User: The target is a DUF98 domain-containing protein from Planctomycetia, and the binder is a nanobody.

Target sequence: MNGPEIEELLALFPGEPLAVSVVPADALPEPYRNLLVHEHHMTVTVEAHYRGPVDVRVLQSRRENSHYSREILLIHRSTHKVVQSGIVRIDLSLTSPEVREEILAERTPLGRILIDRGVMRRVHPTAYLRIEPGNRTEEWFGQRAVCYGRLAVLVLDERPAIEVLEVVAP

Starting design: EVQLVESGGGLVQPGGSLTLSCAASGFPVSKKILAWYRQAPGKKRELVAFIFSSGSTLYMDSVKGRFTISRDNAKNSVYLQMNSLRAEDTAVYYCAASKRGFFDLSWGQGTLVTVSS

Predicted complex (target, then binder):
């Protein structure tokens, strides 16, 4: 049973279905609990876990008025392994022109942009997820395994600006 | 057809408490992000609190610890419990529900809260 926030984000980039359940934080097995249960950017967290930088690969993007959305992979630079997938929806009107330009260039992970530009932000996880093996997780990660993820909202300068779905590699 | 009807506004002294209610129709509240916003005279409408479908909540710093958003799925309603009210909390309070995430909201008509000594 998918939550409505998940269904809305997935609908931005139609593809193979996901079977997703909302779970409490303490139901997440390690290392996924450490990777997901925190109030930091996932970019920083996966870089710490995998001990090295990650690059973003944008699979699809779309723009509707001031809203920009993308489906992405984060790829560990030295091993070329996909370490995370994500779907992000951003209200660009709440970003500075410099931050907006970097987002639209599609070259830098979002968390790194916000950190490097010193954007006042809070990361607020809103749900933790168990994802059943399927074609979409296989497309993301190259294997059919149970995955874990989260939904989060990023608050920029006290204004909720970004919705993210973040799924870590199994 | 989405409808949101607020009630419970009124005049209250500083330090007092008030409960706002919002009756929803046309959708189940369990399926939406629900919010309270407020608009003081001469100011922009601002977020007060969200409650997400998971039950997770998000509060503005100015109200955290004093206000509580909750939902009752059986009554298809959302509430804002306001404690330790201050003059700066004086505003028209609006109930809101997501159409597509928190970027696209349906709004109620508002209920006035006045905090004055």
């Amino acid at each position: 049973m998918n939550g409505p926030e998940i269904e809305e984000l997935l609908a931005l980039f139609p593809g193979e279905p996901l079977a997703v359940s909302v779970v409490p934080a303490d139901a997440l097995p390690e290392p996924y609990r450490n990777l997901l249960v925190h109030e930091h950017h996932m970019t920083v967290t996966v870089e710490a876990h995998y001990r090295g930088p990650v690059d973003v690969r944008v699979l699809q993007s779309r723009r509707e008025n001031s809203h920009y959305s993308r489906e992405i992979l984060l790829i560990h630079r030295s091993t070329h392994k996909v370490v995370q997938s994500g779907i992000v929806r951003i209200d660009l009107s709440l970003t500075s022109p410099e931050v907006r330009e970097e987002i639209l260039a599609e070259r830098t992970p979002l968390g790194r942009i916000l950190i490097d530009r010193g954007v006042m932000r809070r990361v607020h996880p809103t749900a933790y997820l168990r994802i059943e093996p399927g074609n979409r997780t296989e497309e993301w990660f190259g294997q059919r395994a149970v995955c874990y993820g989260r939904l989060a909202v990023l608050v920029l300068d006290e204004r909720p600006a970004i919705e993210v779905l973040e799924v870590v590699a199994p | 057809e989405v409808q949101l009807v607020e009630s419970g506004g009124g005049l209250v002294q500083p330090g007092g408490s008030l409960t706002l209610s919002c009756a929803a129709s046309g959708f189940p509240v369990s399926k939406k992000i629900l919010a309270w916003y407020r608009q003081a005279p001469g100011k922009k409408r601002e977020l007060v609190a969200f409650i997400f479908s998971s039950g997770s909540t998000l509060y503005m710093d100015s109200v955290k610890g004093r206000f509580t958003i909750s939902r009752d799925n059986a009554k298809n309603s959302v509430y804002l419990q306001m404690n330790s009210l201050r003059a700066e909390d004086t505003a028209v309070y609006y109930c809101a529900a997501s159409k597509r995430g928190f970027f696209d909201l349906s709004w109620g008509q508002g209920t006035l809260v006045t905090v004055s000594s």

How does this design sit?

Expert: With each chain numbered sequentially, the binder's CDR2 lies against target strand residues His124, Thr126 and Val153, and joins CDR1 at the helix carrying Pro4 and Glu5. CDR3 reaches target His67, Arg89, Asp91 and the stretch from Pro160 to Glu163. All structures and binding outcomes here are computed predictions, with no measured affinities behind them.

User: What do Lys31→Arg in CDR1 and Thr57→Leu in CDR2 do? Lys31 grazes target Pro4, and the Thr57 backbone hydrogen-bonds to target His124.

Expert: They are predicted to improve binding greatly, making this the current lead. Arg31 rests against Pro4 and forms a salt bridge with target Glu7, while Leu57 keeps the backbone bond. Pairing with the acidic helix plausibly helps, though this step cannot separate the replacements.

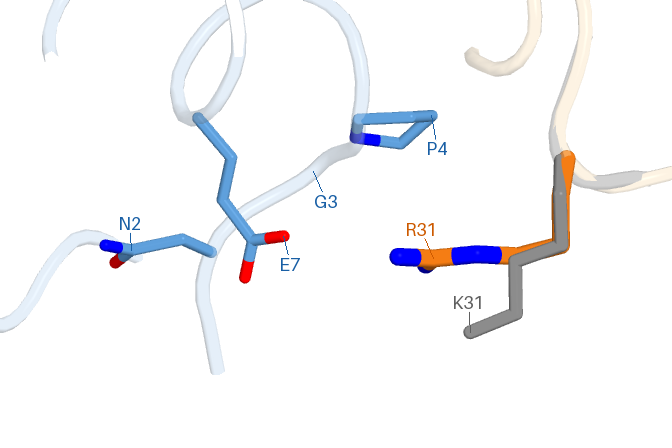
Lys31→Arg beside target Pro4 and Glu7, with the old side chain gray, the new one orange and target residues blue. Each close-up shows one of several predicted models, with close polar atoms joined by dashes; the text follows the consensus of the predictions, so the two can differ.

User: What about Phe102→Ile and Phe103→Gln in CDR3? Phe102 covers target Val153 and Pro160 through Glu163; Phe103 meets target His67, Arg89 through Asp91, Ala161 and Ile162.

Expert: Predicted binding improves, and both carry forward. Ile102 still touches Val153, Pro160 and Glu163, adding a backbone hydrogen bond to Glu163. Gln103 contacts His67 and Asp91 and bonds to the Pro160 backbone. Smaller side chains may let the loop satisfy polar groups on this surface.

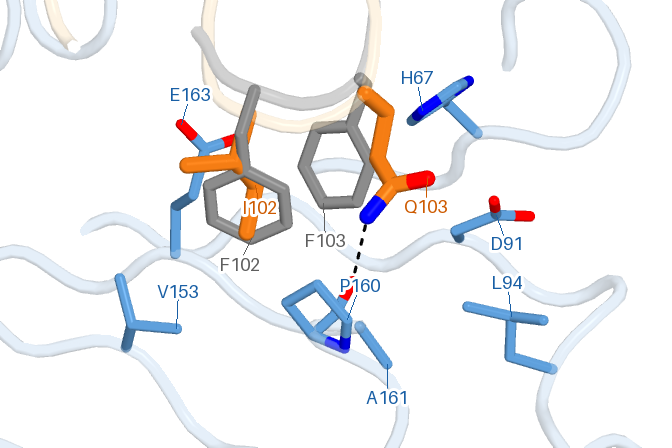
Phe102→Ile and Phe103→Gln among target His67, Asp91, Val153, Pro160 and Glu163.

User: In CDR2, Phe52 lies against target Thr126 and Val153, while Tyr59 only brushes target Arg122. How do Phe52→Leu and Tyr59→Ile fare?

Expert: This step is predicted to impair binding severely, so the current lead stays. No reliable pose emerges. Leucine may cover the strands less well than a ring, but the replacement at 59 could also matter.

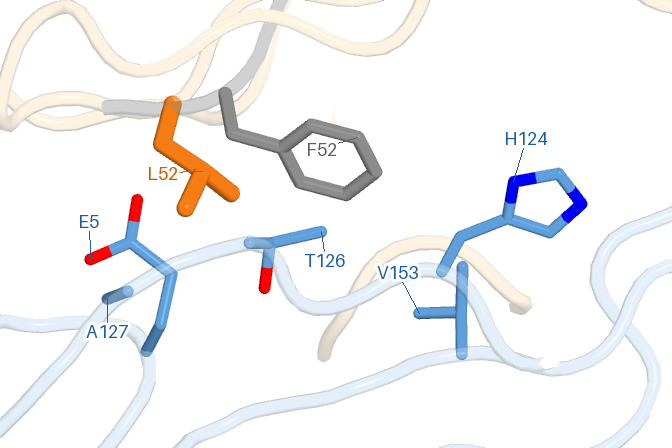
Phe52→Leu near target Thr126 and Val153.

User: And Phe52→Ile with Ile102→Asn? Both old residues touch target Val153, with Phe52 also on target Thr126 and Ile102 on target Pro160 and Glu163.

Expert: Modelled binding is again greatly impaired, and neither is kept. The binder cannot be placed with confidence. My inference is that losing the ring and adding a polar amide weakens the hydrophobic cover over Val153.

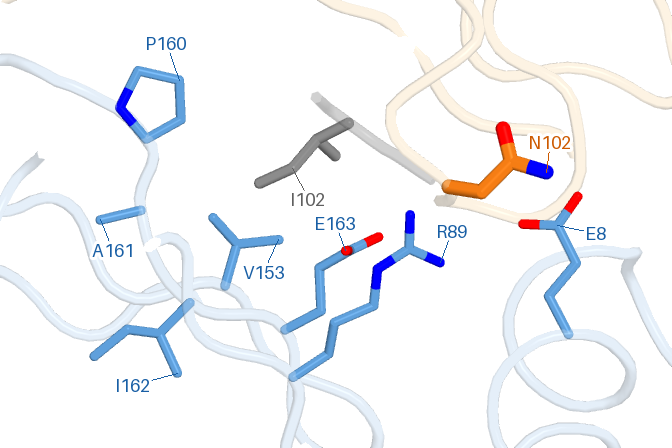
Ile102→Asn laid onto the earlier design's pose, near target Val153, Pro160 and Glu163.

User: Suppose Leu57→Thr comes with Gln103→Trp. Leu57 has its backbone bond to target His124; Gln103 touches target His67 and Asp91 and bonds to the target's Pro160 backbone.

Expert: The pair is predicted to impair binding sharply and is dropped. Both bonds survive, Trp103 adds contact with target Arg89 and Pro160 through Glu163, and binder Leu58 gains target Val155. These contacts do not explain the loss. A bulky ring may suit the charged surroundings poorly, or Leu57 may help in some unseen way.

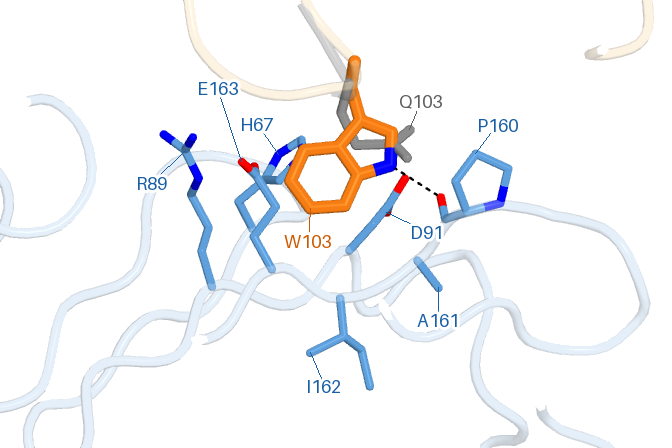
Gln103→Trp among target His67, Arg89, Asp91 and Pro160.

User: Arg100 in CDR3 makes a salt bridge with target Glu64. What happens with Arg100→Tyr alone?

Expert: It is predicted to impair binding, so arginine stays. Tyr100 lies against target Glu8 and Arg89, bonding to the Glu8 backbone and, through its own backbone, to Arg89. The lost salt bridge may contribute, as may the difficulty of fitting a rigid ring among charged residues.

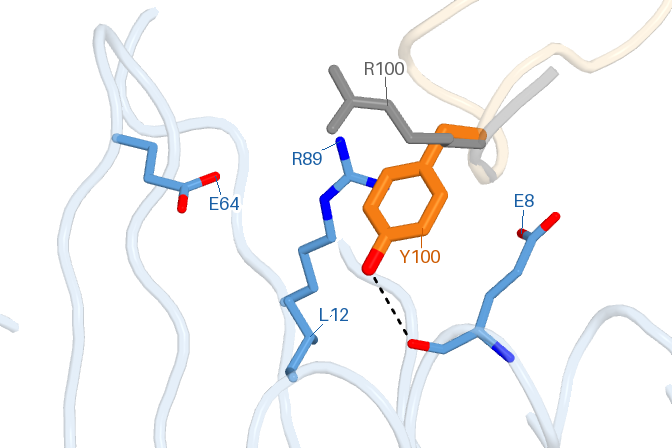
Arg100→Tyr near target Glu8, Glu64 and Arg89.

User: How about Ser53→Val with Leu57→Thr? Ser53 in CDR2 touches target Pro4 and bonds to target Glu5 through both backbone and side chain; the Leu57 backbone bonds to target His124.

Expert: Together they impair predicted binding, leaving the current lead in place. Val53 contacts Pro4 and Glu5, and both positions keep their backbone bonds. Valine has no hydroxyl to offer Glu5, a likely cost, although Thr57 may share the blame.

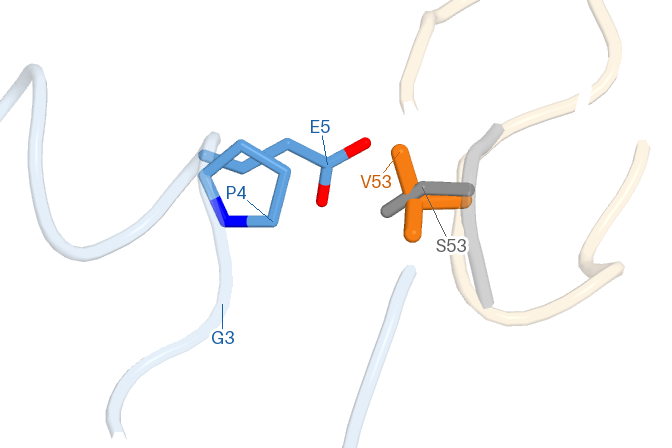
Ser53→Val beside target Pro4 and Glu5.

User: Ile33 in CDR1 rests on target Glu5, and Leu58 in CDR2 on target His124. What follows from Ile33→Arg and Leu58→Glu?

Expert: Binding is expected to be heavily impaired, and both are discarded. There is no dependable pose to inspect. Arginine near a glutamate sounds attractive, but burying charges costs their contact with water, which may go unrepaid at either site.

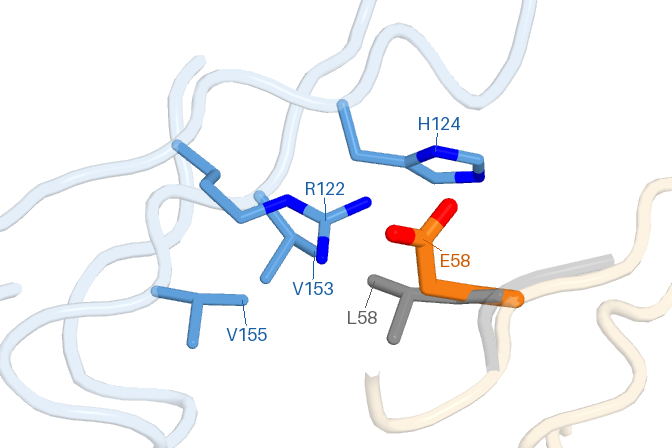
Leu58→Glu laid onto the earlier design's pose, near target Arg122, His124 and Val155.

User: Consider Ser53→Leu and Ser56→His. Ser53 bonds to target Glu5, while Ser56, also in CDR2, touches target Thr126 and bonds to target His124 and the Pro125 backbone.

Expert: These are predicted to impair binding greatly and go no further. Leu53 touches target Pro4 and Glu5 without the side-chain bond, and His56 keeps Pro125 and Thr126 but loses His124. Binder Leu57 loses its backbone bond, Arg100 loses its salt bridge, and Gln103 switches bonding partners, suggesting that the added bulk shifts the interface.

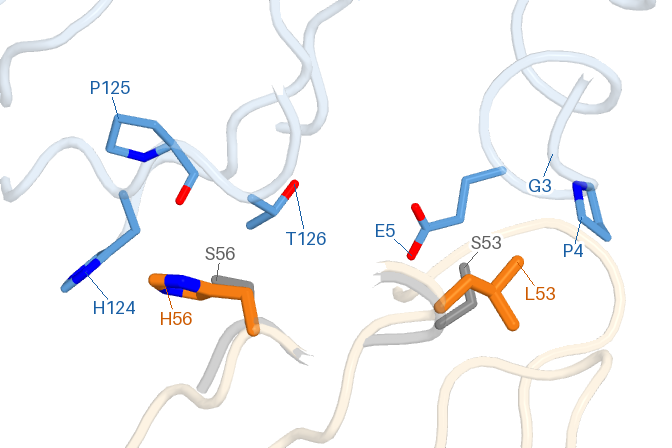
Ser53→Leu and Ser56→His near target Pro4, Glu5, His124 and Thr126.

User: What of Ser53→Thr with Arg100→Gln, where serine bonds to target Glu5 and arginine pairs with target Glu64?

Expert: Predicted binding is essentially unchanged, and the current lead stands. Thr53 keeps both bonds to Glu5 and nestles against it and target Pro4. Gln100 only skims target Glu8 and Arg89. Either the salt bridge matters little or threonine offsets its loss.

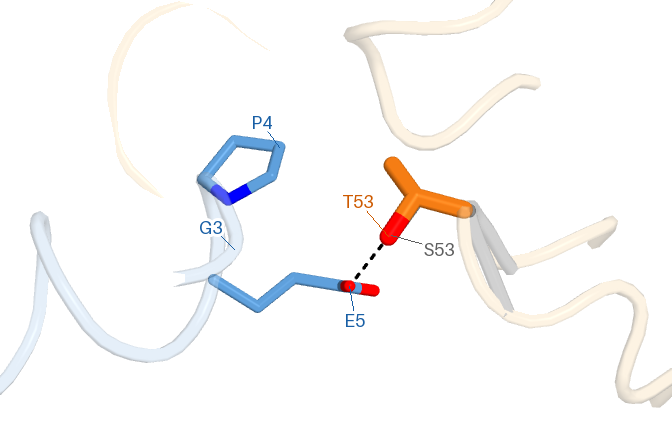
Ser53→Thr beside target Pro4 and Glu5.

User: Binder Ile33 and Ser53 both meet target Glu5. How do Ile33→Asn and Ser53→Arg compare?

Expert: They are predicted to impair binding badly and are set aside. With no trustworthy pose, I can only suggest that arginine is too large for this close approach to the helix, or that asparagine sacrifices useful nonpolar contact.

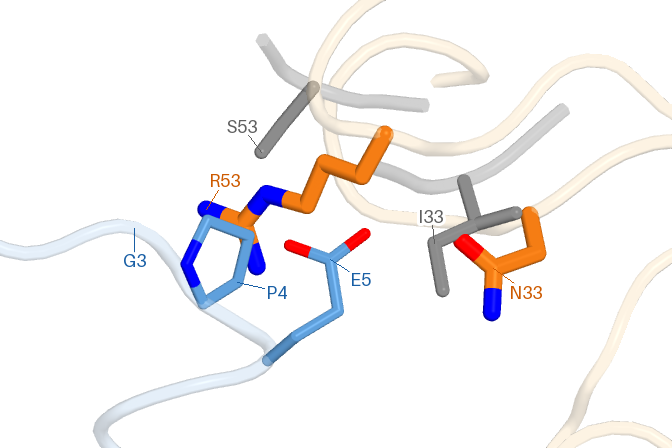
Ile33→Asn and Ser53→Arg near target Pro4 and Glu5.

User: And Ile33→Lys with Phe52→Ser, changing the contact with target Glu5 and the ring over target Thr126 and Val153?

Expert: Computed binding is severely impaired, so neither carries forward, and the pose is uncertain. Serine probably leaves the strand surface uncovered, while lysine may not reproduce the fit of branched isoleucine.

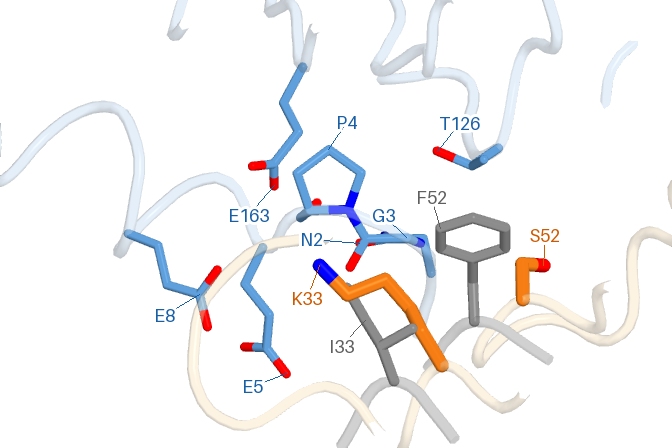
Ile33→Lys and Phe52→Ser near target Glu5, Glu8 and Thr126.

User: What about Ile33→Phe and Gly101→Lys? Ile33 touches target Glu5, and the backbone of Gly101 in CDR3 bonds to target Glu8.

Expert: This step is predicted to impair binding strongly, and the current lead is retained. No convincing arrangement appears. Both replacements add bulk near the target's helix, so crowding is possible, but neither is isolated.

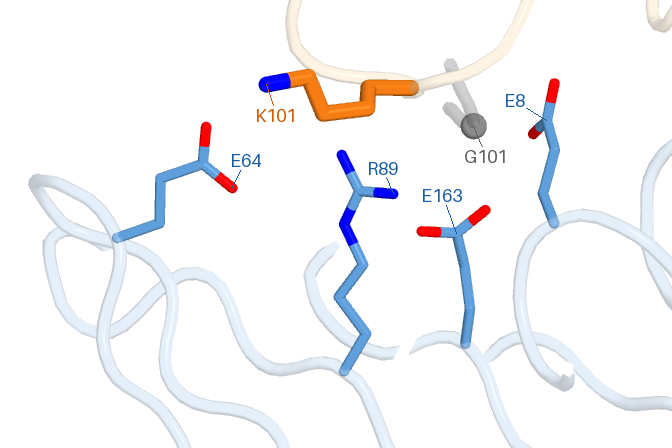
Gly101→Lys laid onto the earlier design's pose, near target Glu8, Glu64 and Arg89.

User: Take Ser53→Thr with Gly101→Thr, where the old residues bond to target Glu5 and Glu8 respectively. What results?

Expert: The combination is predicted to improve binding and becomes the current lead. Thr53 preserves the Glu5 bonds with extra packing. Thr101 trades the Glu8 bond for contact with target His67 and Arg89, and binder Gln103 gains bonds to His67 and the target's Ala161 backbone. Small branched residues may fill spare room, though their separate contributions are unknown.

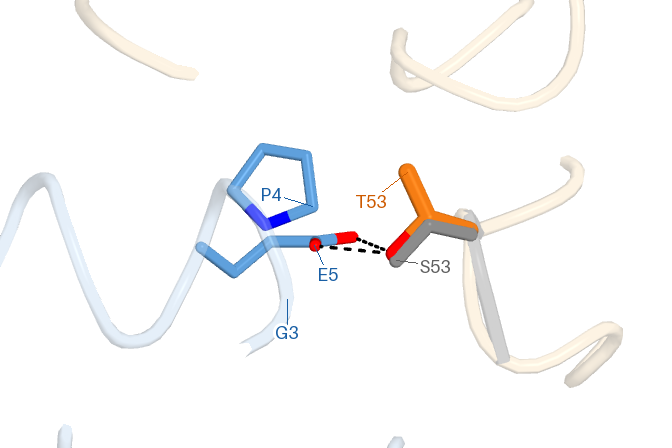
Ser53→Thr with target Gly3, Pro4 and Glu5.

User: Ser56 now bonds to target His124 and touches target Thr126. What does Ser56→Tyr do?

Expert: On its own it improves predicted binding, and it joins the current lead. Tyr56 still bonds to His124 and spreads across target His124, Pro125 and Thr126. That broader contact apparently outweighs the loss of backbone bonds from binder Leu57 to His124 and from binder Tyr59 to target Arg122.

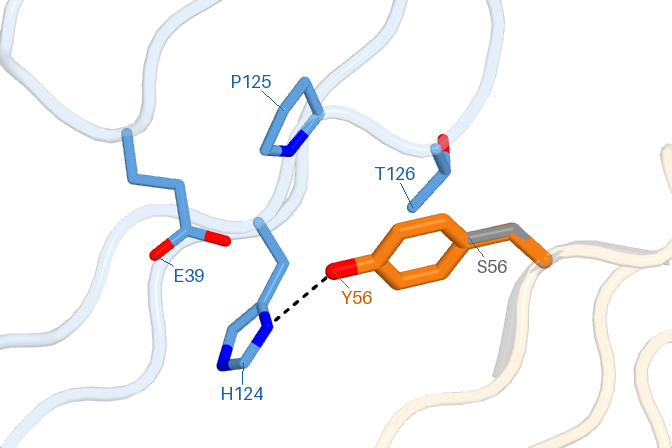
Ser56→Tyr beside target His124, Pro125 and Thr126.

User: How do Tyr56→Ser and Gln103→Trp fare? Tyr56 covers target His124 through Thr126; Gln103 touches target Asp91 and bonds to target His67 and the Pro160 and Ala161 backbones.

Expert: They are predicted to impair binding greatly and are rejected. Ser56 keeps the His124 bond but lies against only Thr126. Trp103 touches more of the target yet loses the His67 and Ala161 bonds. Binder Thr101 also leaves His67, and binder Asp61 nears the like-charged target Glu158. Lost packing at 56 and lost polar pairing at 103 could both contribute.

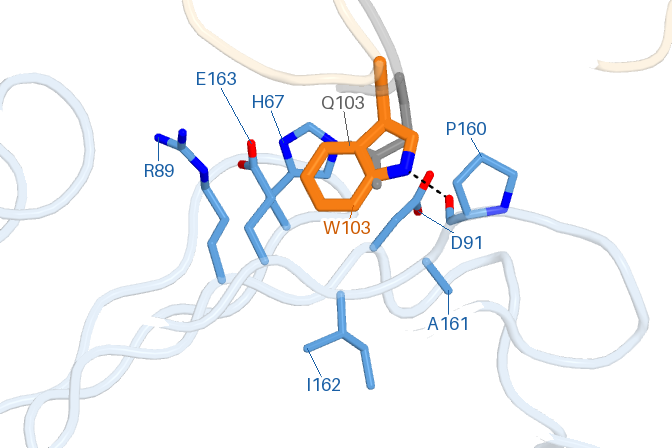
Gln103→Trp among target His67, Asp91, Pro160 and Ala161.

User: Which design ranks best overall?

Expert: The one carrying Lys31→Arg, Ser53→Thr, Ser56→Tyr, Thr57→Leu, Gly101→Thr, Phe102→Ile and Phe103→Gln. Together these are predicted to improve binding greatly over the start, with a confidently modelled interface.

Final design: EVQLVESGGGLVQPGGSLTLSCAASGFPVSRKILAWYRQAPGKKRELVAFIFTSGYLLYMDSVKGRFTISRDNAKNSVYLQMNSLRAEDTAVYYCAASKRTIQDLSWGQGTLVTVSS

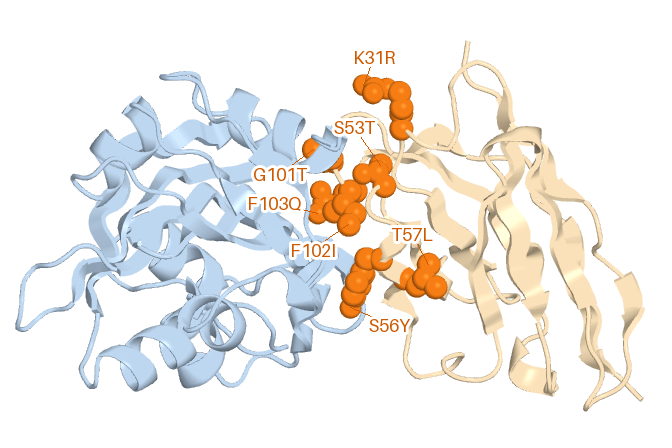
The whole final complex, with the target pale blue, the binder pale orange and side chains that differ from the start as orange spheres.

User: What does this target want from a binder?

Expert: At the target's acidic helix, the predictions favor binder Arg31, whose Glu7 salt bridge is absent from the final model, nonpolar Ile33, and a small hydroxyl-bearing residue at 53. Along the target's strands, they favor aromatic Phe52 and Tyr56 with hydrophobic Leu58. In CDR3, they favor compact Thr101, aliphatic Ile102 over target Val153 and Pro160, and hydrogen-bonding Gln103, with arginine or possibly glutamine at 100.

They disfavor tyrosine at 100, tryptophan at 103, lysine at 101, bulky residues at 53, losing the ring at 52, a ring at 33, and polar or charged replacements at 33, 58 and 102. Only Ser56→Tyr and Arg100→Tyr occur alone, so the other preferences rest on paired replacements and are less certain.